Nanobody mutations against a RelE/StbE family toxin

A phenylalanine stands out at this site, set on a strand beside helices that mix small hydrophobic patches with acidic side chains. It belongs to the target, a bacterial mRNA interferase toxin of the RelE/StbE family, from a type II toxin-antitoxin system. All structures and outcomes here are computed, and none has been confirmed by experiment.

Target sequence: MIYSVKFTHQAEEDIVRLDKPIAQHVSNKIDWLSQSIEYITPFPFGDKYKGKYKLRVGDWRVIYSFEHTTQIITVYAVRHRSEVYKI

Starting nanobody (VHH): QVQLQESGGGLVQPGGSLRLSCAASGRIDNVLSGSWFRQAPGKEREFVAVARVADGKTFYADSVQGRFTVSRDDAKNTVYLQMNSLKPEDTAVYYCAILERLSTSRFYVYWGQGTQVTVSA

Co-folded model of the target and the binder:
Amino acid sequence: MIYSVKFTHQAEEDIVRLDKPIAQHVSNKIDWLSQSIEYITPFPFGDKYKGKYKLRVGDWRVIYSFEHTTQIITVYAVRHRSEVYKI
Amino acid sequence: QVQLQESGGGLVQPGGSLRLSCAASGRIDNVLSGSWFRQAPGKEREFVAVARVADGKTFYADSVQGRFTVSRDDAKNTVYLQMNSLKPEDTAVYYCAILERLSTSRFYVYWGQGTQVTVSA
């Protein structure tokens, strides 16, 4: 079962700013996530960030949440690994 | 392959106005947003404005808030930027971008080739 993906305004802005190869890689990994989320243990964004998880895409991180009952993944941001903990 | 082309740039005096347009060479079916960026010589490309489809909201960089208005025509896949009260600091190449949803989980970003805006006293 494939989850639907929603993007916040911030995530859309982050995506548009990415170099084209990175944006393509991010798109592919989000697609993989949408097909796989039911079968994996998502990696939490630290103990302090309830309901948020990170997806590694090279040096970049996709910050997301998900809900099994609605089958929606929400993408909040796409940030370089050096900037992830500034959120 | 769909291409974007900006138009409406030019030379204008401070306080003047310009209206930029961004036209797609073909159909883009599932637009998530249309946006404008700009790049001055020797500077990094910066965000100017975005019009979102899902909620109809617009967002602007602080430097243009209240002076610029972004809009889009969904039927024509055209994005506009009305620029009023222009300042020399607005001088840049302006680029449009369209974020397309390709599937429930995939996206693609189209970029234009840019149009020059020059504001000089």
């Amino acid at each position: 079962m494939i989850y639907s993906v929603k993007f916040t305004h911030q995530a859309e802005e982050d995506i548009v700013r990415l170099d084209k190869p990175i944006a393509q890689h991010v798109s592919n990994k989000i697609d993989w996530l949408s097909q796989s989320i039911e079968y994996i243990t998502p990696f939490p964004f630290g103990d302090k960030y309830k309901g948020k998880y990170k997806l590694r895409v090279g040096d970049w991180r996709v910050i997301y949440s998900f809900e099994h009952t609605t089958q929606i993944i929400t993408v909040y941001a796409v940030r370089h690994r050096s900037e992830v903990y500034k959120i | 392959q769909v291409q974007l082309q900006e138009s409406g740039g030019g030379l204008v005096q401070p306080g003047g106005s310009l209206r930029l347009s961004c036209a797609a060479s073909g159909r883009i079916d599932n637009v998530l947003s249309g946006s404008w960026f700009r790049q001055a010589p020797g500077k990094e490309r910066e965000f100017v404005a975005v019009a979102r489809v899902a909620d109809g909201k617009t967002f602007y960089a602080d430097s243009v808030q209240g002076r610029f208005t972004v809009s889009r025509d969904d039927a024509k896949n055209t994005v506009y930027l009305q620029m009023n009260s222009l300042k020399p600091e607005d001088t840049a190449v302006y680029y449009c971008a369209i974020l397309e949803r390709l599937s429930t989980s995939r996206f693609y970003v189209y970029w234009g080739q840019g149009t020059q805006v020059t504001v000089s006293a």

Numbering runs sequentially along each chain, with no antibody scheme. In the starting model, the binder's CDR3 pairs with the target's strand at V5 and reaches across F7 to the helix carrying S27 and D31. CDR2 meets target H9 and E12, while the framework covers target E13, V16 and R17.

Step 1. S105→L changes a CDR3 serine that lies against target D31 and hydrogen bonds to both D31 and S34. Looking at this mutation, the predicted binding verdict is strongly unfavorable. The variant has no reliable placement on the target. Leucine gives up the hydroxyl and adds bulk, and either could be responsible.

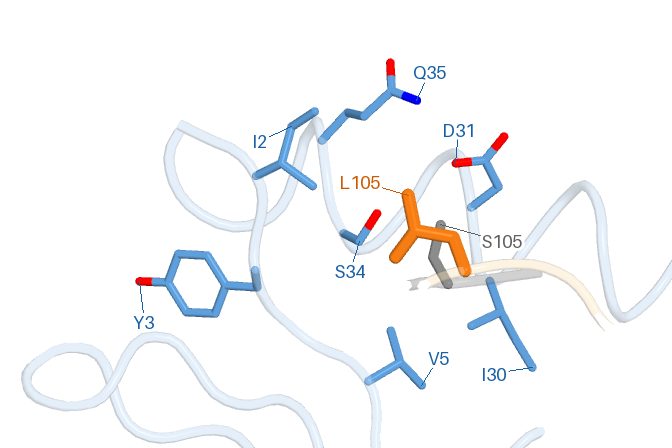
S105→L near target D31 and S34, with the old side chain in gray, the new one in orange and target residues in blue. These views use one predicted model apiece and draw its polar contacts as dashes; the text goes by what most predictions agree on, which may be fewer bonds.

Step 2. S105→F puts an aromatic ring in place of the same serine, beside target D31 and S34. In this binder, the mutation sharply reduces predicted binding. Again no dependable complex emerges, which suggests that this polar spot has little room for a large hydrophobic group.

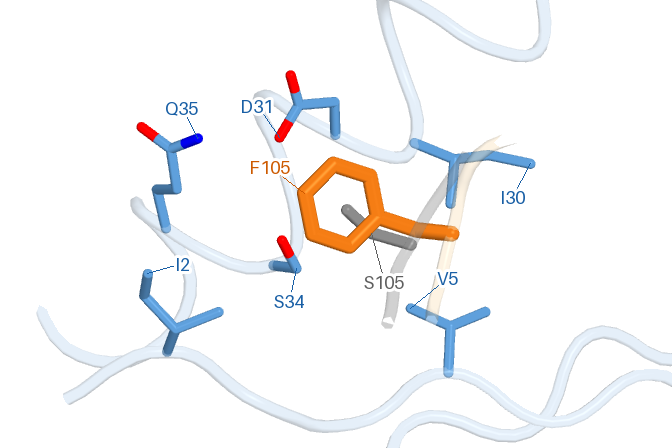
S105→F, shown with target I30, D31 and S34.

Step 3. R52→F replaces a CDR2 arginine that forms a salt bridge with target E12, rests on H9 and hydrogen bonds to the backbone of F7. For this variant, the interface is predicted to bind better, and F52 is carried forward. The ring lies across target H9, E12 and E13. Binder D55 and K57 now also engage H9, and binder L99 reaches target V16, although binder F47 leaves E13. A broad, flat contact with the helix, together with these adjustments, apparently outweighs the lost polar bonds.

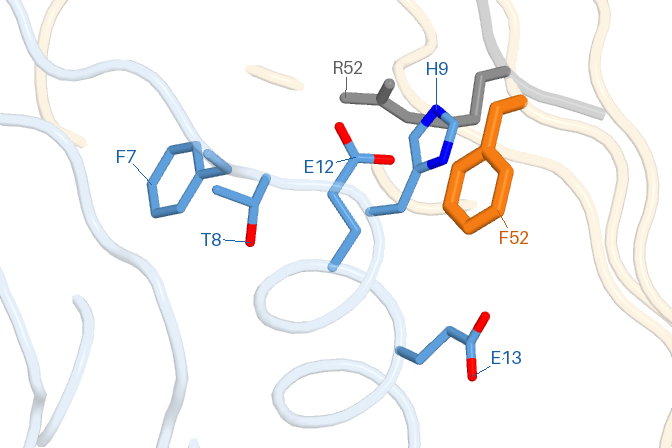
R52→F among target F7, H9, E12 and E13.

Step 4. A97→R lengthens an alanine at the base of CDR3 that only grazes target V16. What happens to computed binding is that it goes down steeply. The model cannot place the variant with confidence, so no contacts explain the loss. A long, charged side chain may fit poorly beside a valine already covered by hydrophobic binder residues.

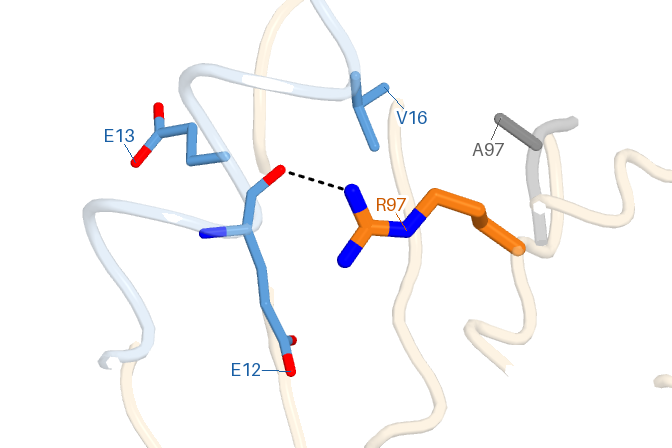
A97→R alongside target E12, E13 and V16.

Step 5. F52→L exchanges the CDR2 ring covering target H9, E12 and E13 for a branched aliphatic group. Carrying it, the binder is severely impaired in predicted binding relative to the best design so far. Its position on the target becomes uncertain. Hydrophobicity alone seems insufficient here, and the ring's flatness or reach probably matters.

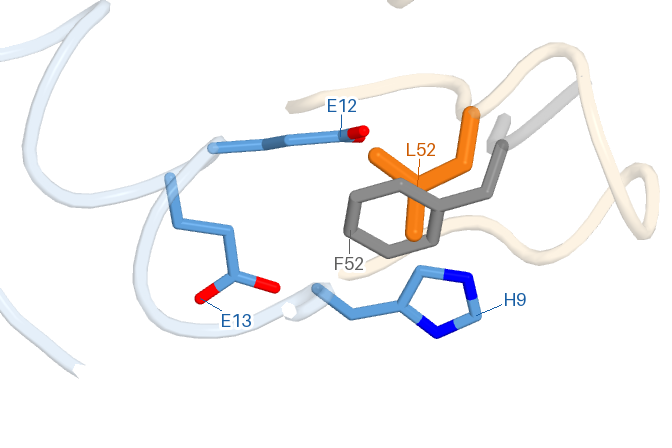
F52→L facing target H9, E12 and E13.

Step 6. L32→D places an acid in CDR1, where the leucine lightly brushes target F7 and E12. The modelled verdict on binding is strongly unfavorable. D32 sits close to the like charge of E12. Binder F52 loses target E13 as F47 regains it, and binder K57 leaves target H9. Repulsion between the carboxylates is a likely cause, and it may also unsettle CDR2.

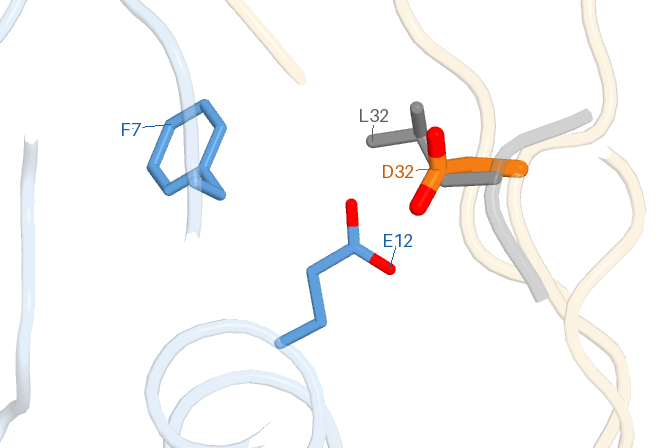
L32→D next to target F7 and E12.

Step 7. S105→D alters the CDR3 serine, which in the best design so far touches target D31 and hydrogen bonds to it. In this binder, the mutation greatly reduces expected binding, and no trustworthy pose results. Aspartate could repel D31. Since leucine and phenylalanine also fare badly, the broader inference is that the position suits a small hydrogen bond donor.

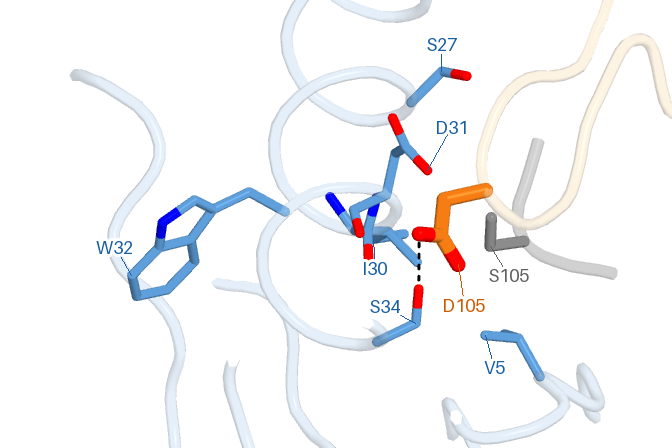
S105→D with target S27, I30, D31 and S34.

Step 8. D55→W replaces a CDR2 aspartate that hydrogen bonds to target H9. For this variant, the interface is predicted to bind far worse. The complex is too uncertain to read new contacts from. Loss of the bond to histidine, crowding by the indole or a change in loop shape could each contribute.

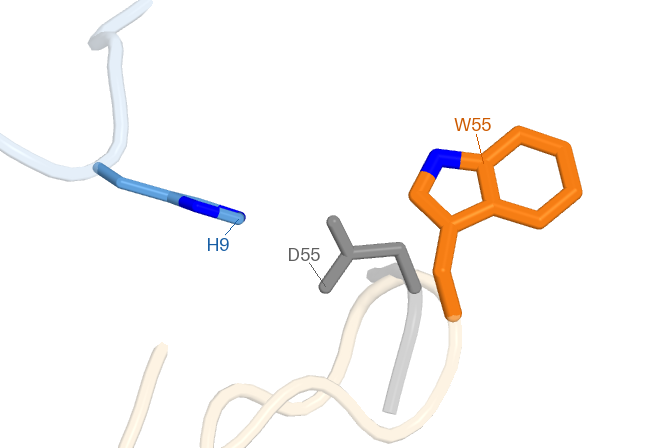
D55→W beside target H9, with the variant laid onto the earlier design's pose.

Step 9. S33→N changes a CDR1 serine that makes only marginal contact with target E12 and V16. Computed binding goes up, and N33 joins F52 in the best design so far. The asparagine hydrogen bonds to E12. Its slightly longer side chain probably brings a donor within reach of the carboxylate, supplying a polar partner in a region that lost one with R52.

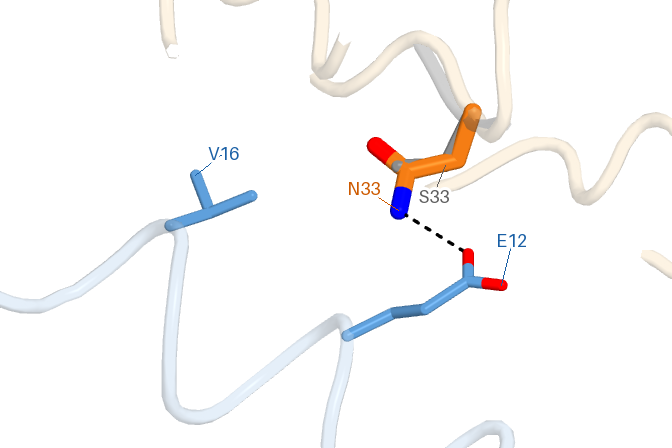
S33→N near target E12 and V16.

Step 10. R101→M replaces a CDR3 arginine that hydrogen bonds to the backbone of target V5. Carrying this mutation, the binder is improved in predicted binding over the best design so far, and M101 is kept. Methionine gives up that bond and settles against target F7, while binder L32 now also lies against target E12. A flexible nonpolar chain plausibly gains more by covering the aromatic ring than arginine does from its hydrogen bond.

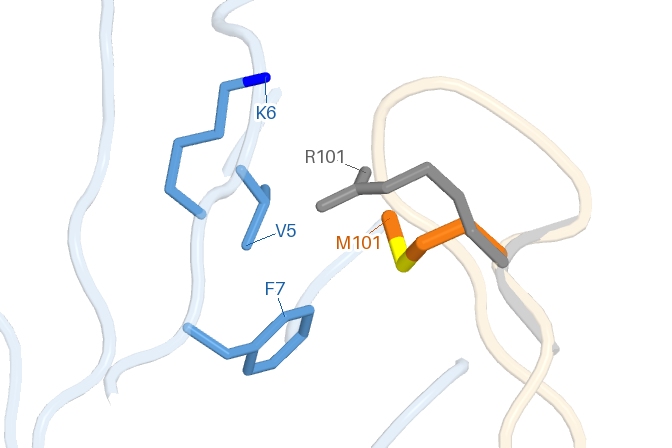
R101→M along target V5, K6 and F7.

Step 11. L32→F enlarges the CDR1 leucine, which now rests on target F7 and E12. Looking at this mutation, the predicted binding verdict is heavily unfavorable. The model finds no convincing arrangement for the pair. Taken with the aspartate result, this suggests a space that suits a nonpolar side chain of about leucine's size and shape.

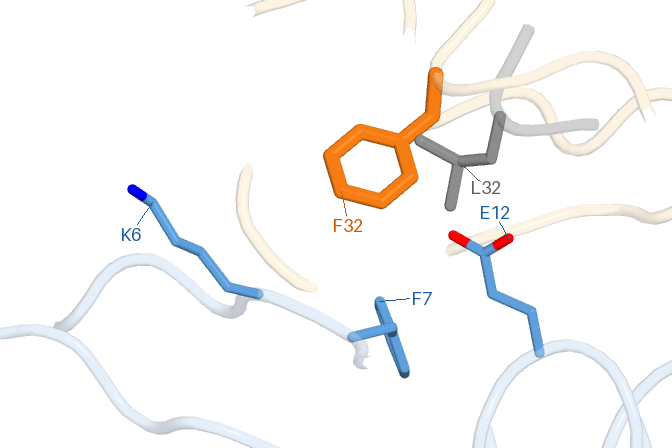
L32→F beside target K6, F7 and E12.

Step 12. F107→V shortens a CDR3 residue whose ring nestles among target F7, I15, A23, V26 and S27, and whose backbone hydrogen bonds to S27. In this binder, the mutation drastically reduces modelled binding. No reliable pose remains. Valine is probably too short to fill this largely hydrophobic pocket between the strand and the helices.

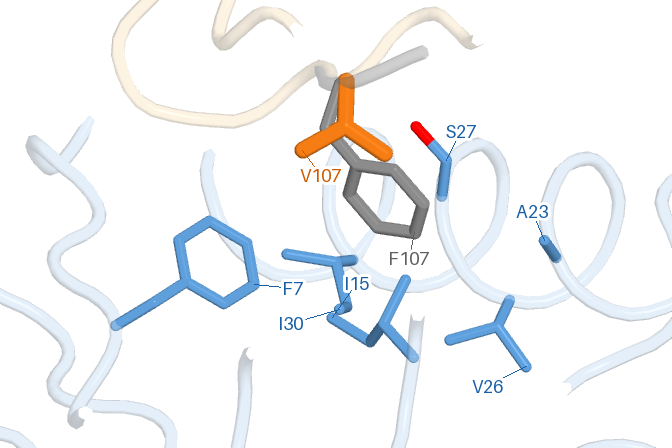
F107→V amid target F7, I15, A23, V26 and S27.

Step 13. F59→R puts a positive charge in CDR2, in place of a ring that leans on target H9. For this variant, the interface is expected to bind about the same, so F59 stays. The arginine lies against target E13 and forms a salt bridge with it, but also approaches the like charge of target R17, which binder F47 no longer touches. The new attraction may simply be offset by repulsion and lost packing.

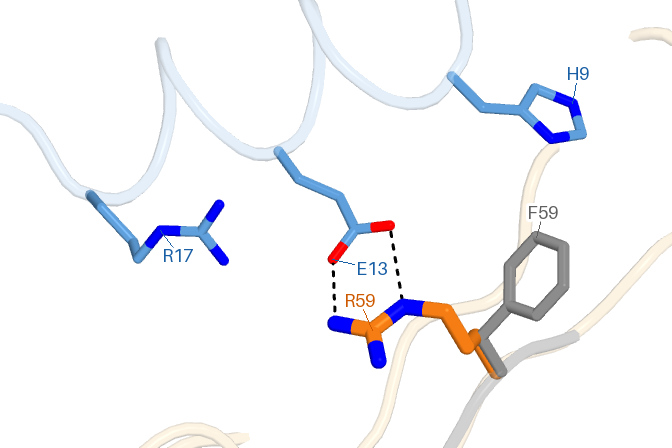
F59→R with target H9, E13 and R17.

Step 14. F107→I replaces the CDR3 ring in the pocket lined by target F7, I15, A23, V26 and S27. What happens to predicted binding is that it goes down, though less severely than with valine. Isoleucine keeps contact with F7, I15 and S27, along with the backbone hydrogen bond, but misses A23 and V26. Binder M101 gains a contact with target V5. The order of phenylalanine, isoleucine and valine suggests that fuller occupation of the pocket is favored.

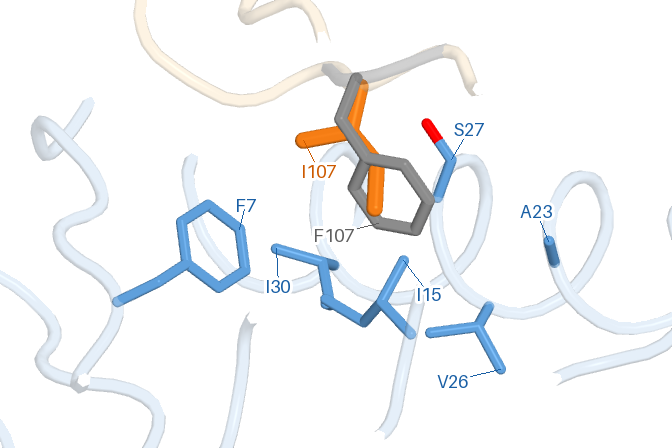
F107→I surrounded by target F7, I15, A23, V26 and S27.

Step 15. F52→R restores the starting arginine, now alongside N33 and M101, in place of the ring on target H9, E12 and E13. Carrying it, the binder is greatly impaired in computed binding relative to the best design so far. Arginine touches H9 and recovers its salt bridge with E12, but binder N33 loses its bond to E12, and binder D55 and K57 let go of H9. New contacts from binder F59, L99 and Y108 to target E13, I15 and Q24, respectively, do not compensate. The ring's value seems to lie partly in the contacts it allows its neighbors to make.

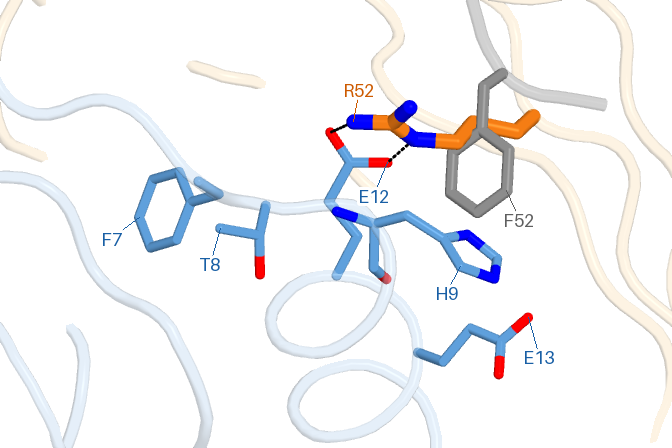
F52→R near target F7, H9, E12 and E13.

Step 16. T104→Q changes a CDR3 threonine that touches target S4 and pairs backbone to backbone with V5. The predicted binding verdict is essentially neutral, and T104 stays. Glutamine keeps both interactions and also reaches target I2, lying against it and hydrogen bonding to its backbone. These additions bring no clear gain, perhaps because the main-chain pairing matters most here.

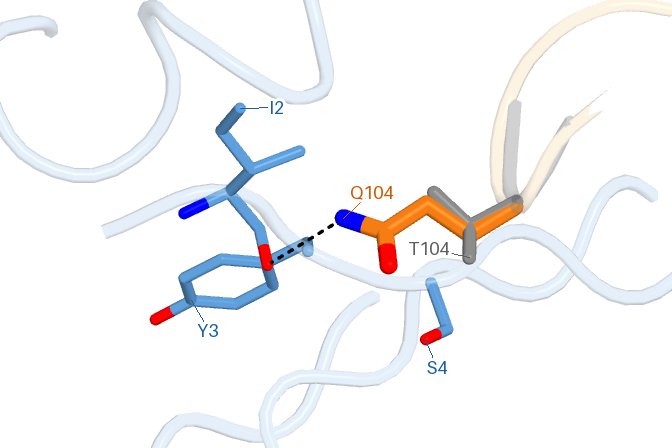
T104→Q beside target I2, Y3 and S4.

The best design overall carries S33→N/R52→F/R101→M. It is predicted to bind far better than the starting nanobody, and its interface is modelled with confidence.

Final sequence: QVQLQESGGGLVQPGGSLRLSCAASGRIDNVLNGSWFRQAPGKEREFVAVAFVADGKTFYADSVQGRFTVSRDDAKNTVYLQMNSLKPEDTAVYYCAILEMLSTSRFYVYWGQGTQVTVSA

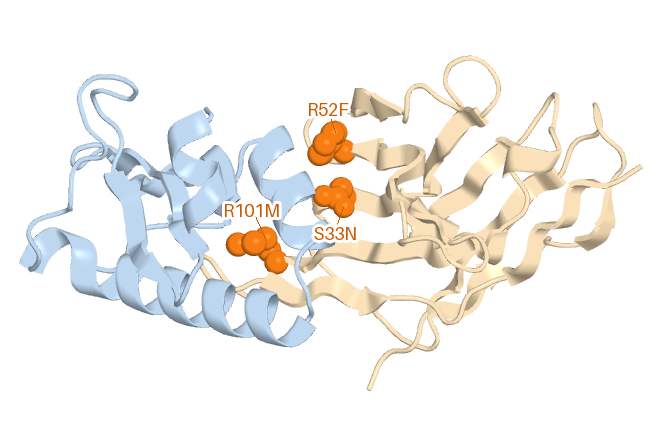
The whole final complex, with the target in pale blue, the binder in pale orange and the side chains that differ from the start as orange spheres.

The predictions favor a binder that covers target F7 with well-fitted nonpolar side chains: phenylalanine at binder position 107 to fill the adjoining pocket, methionine at 101 and leucine at 32. On the helix bearing target H9, E12 and E13, they favor a flat aromatic ring at binder position 52, flanked by asparagine at 33 bonding to E12 and aspartate at 55 bonding to H9. Beside target D31, they favor a small serine at 105.

Other modelled contacts are not tested by mutation. These include the salt bridge from binder R106 to target D31, the bond from binder Y108 to target K20, and the cover that binder F37, L99, V109 and W111 give target V16. Binder positions 59 and 104 tolerate arginine and glutamine, respectively, without clear benefit. The changes to avoid, according to the predictions, are added bulk at 32, 55, 97 or 105, an acid facing target E12 or D31, and loss of the ring at 52 or 107.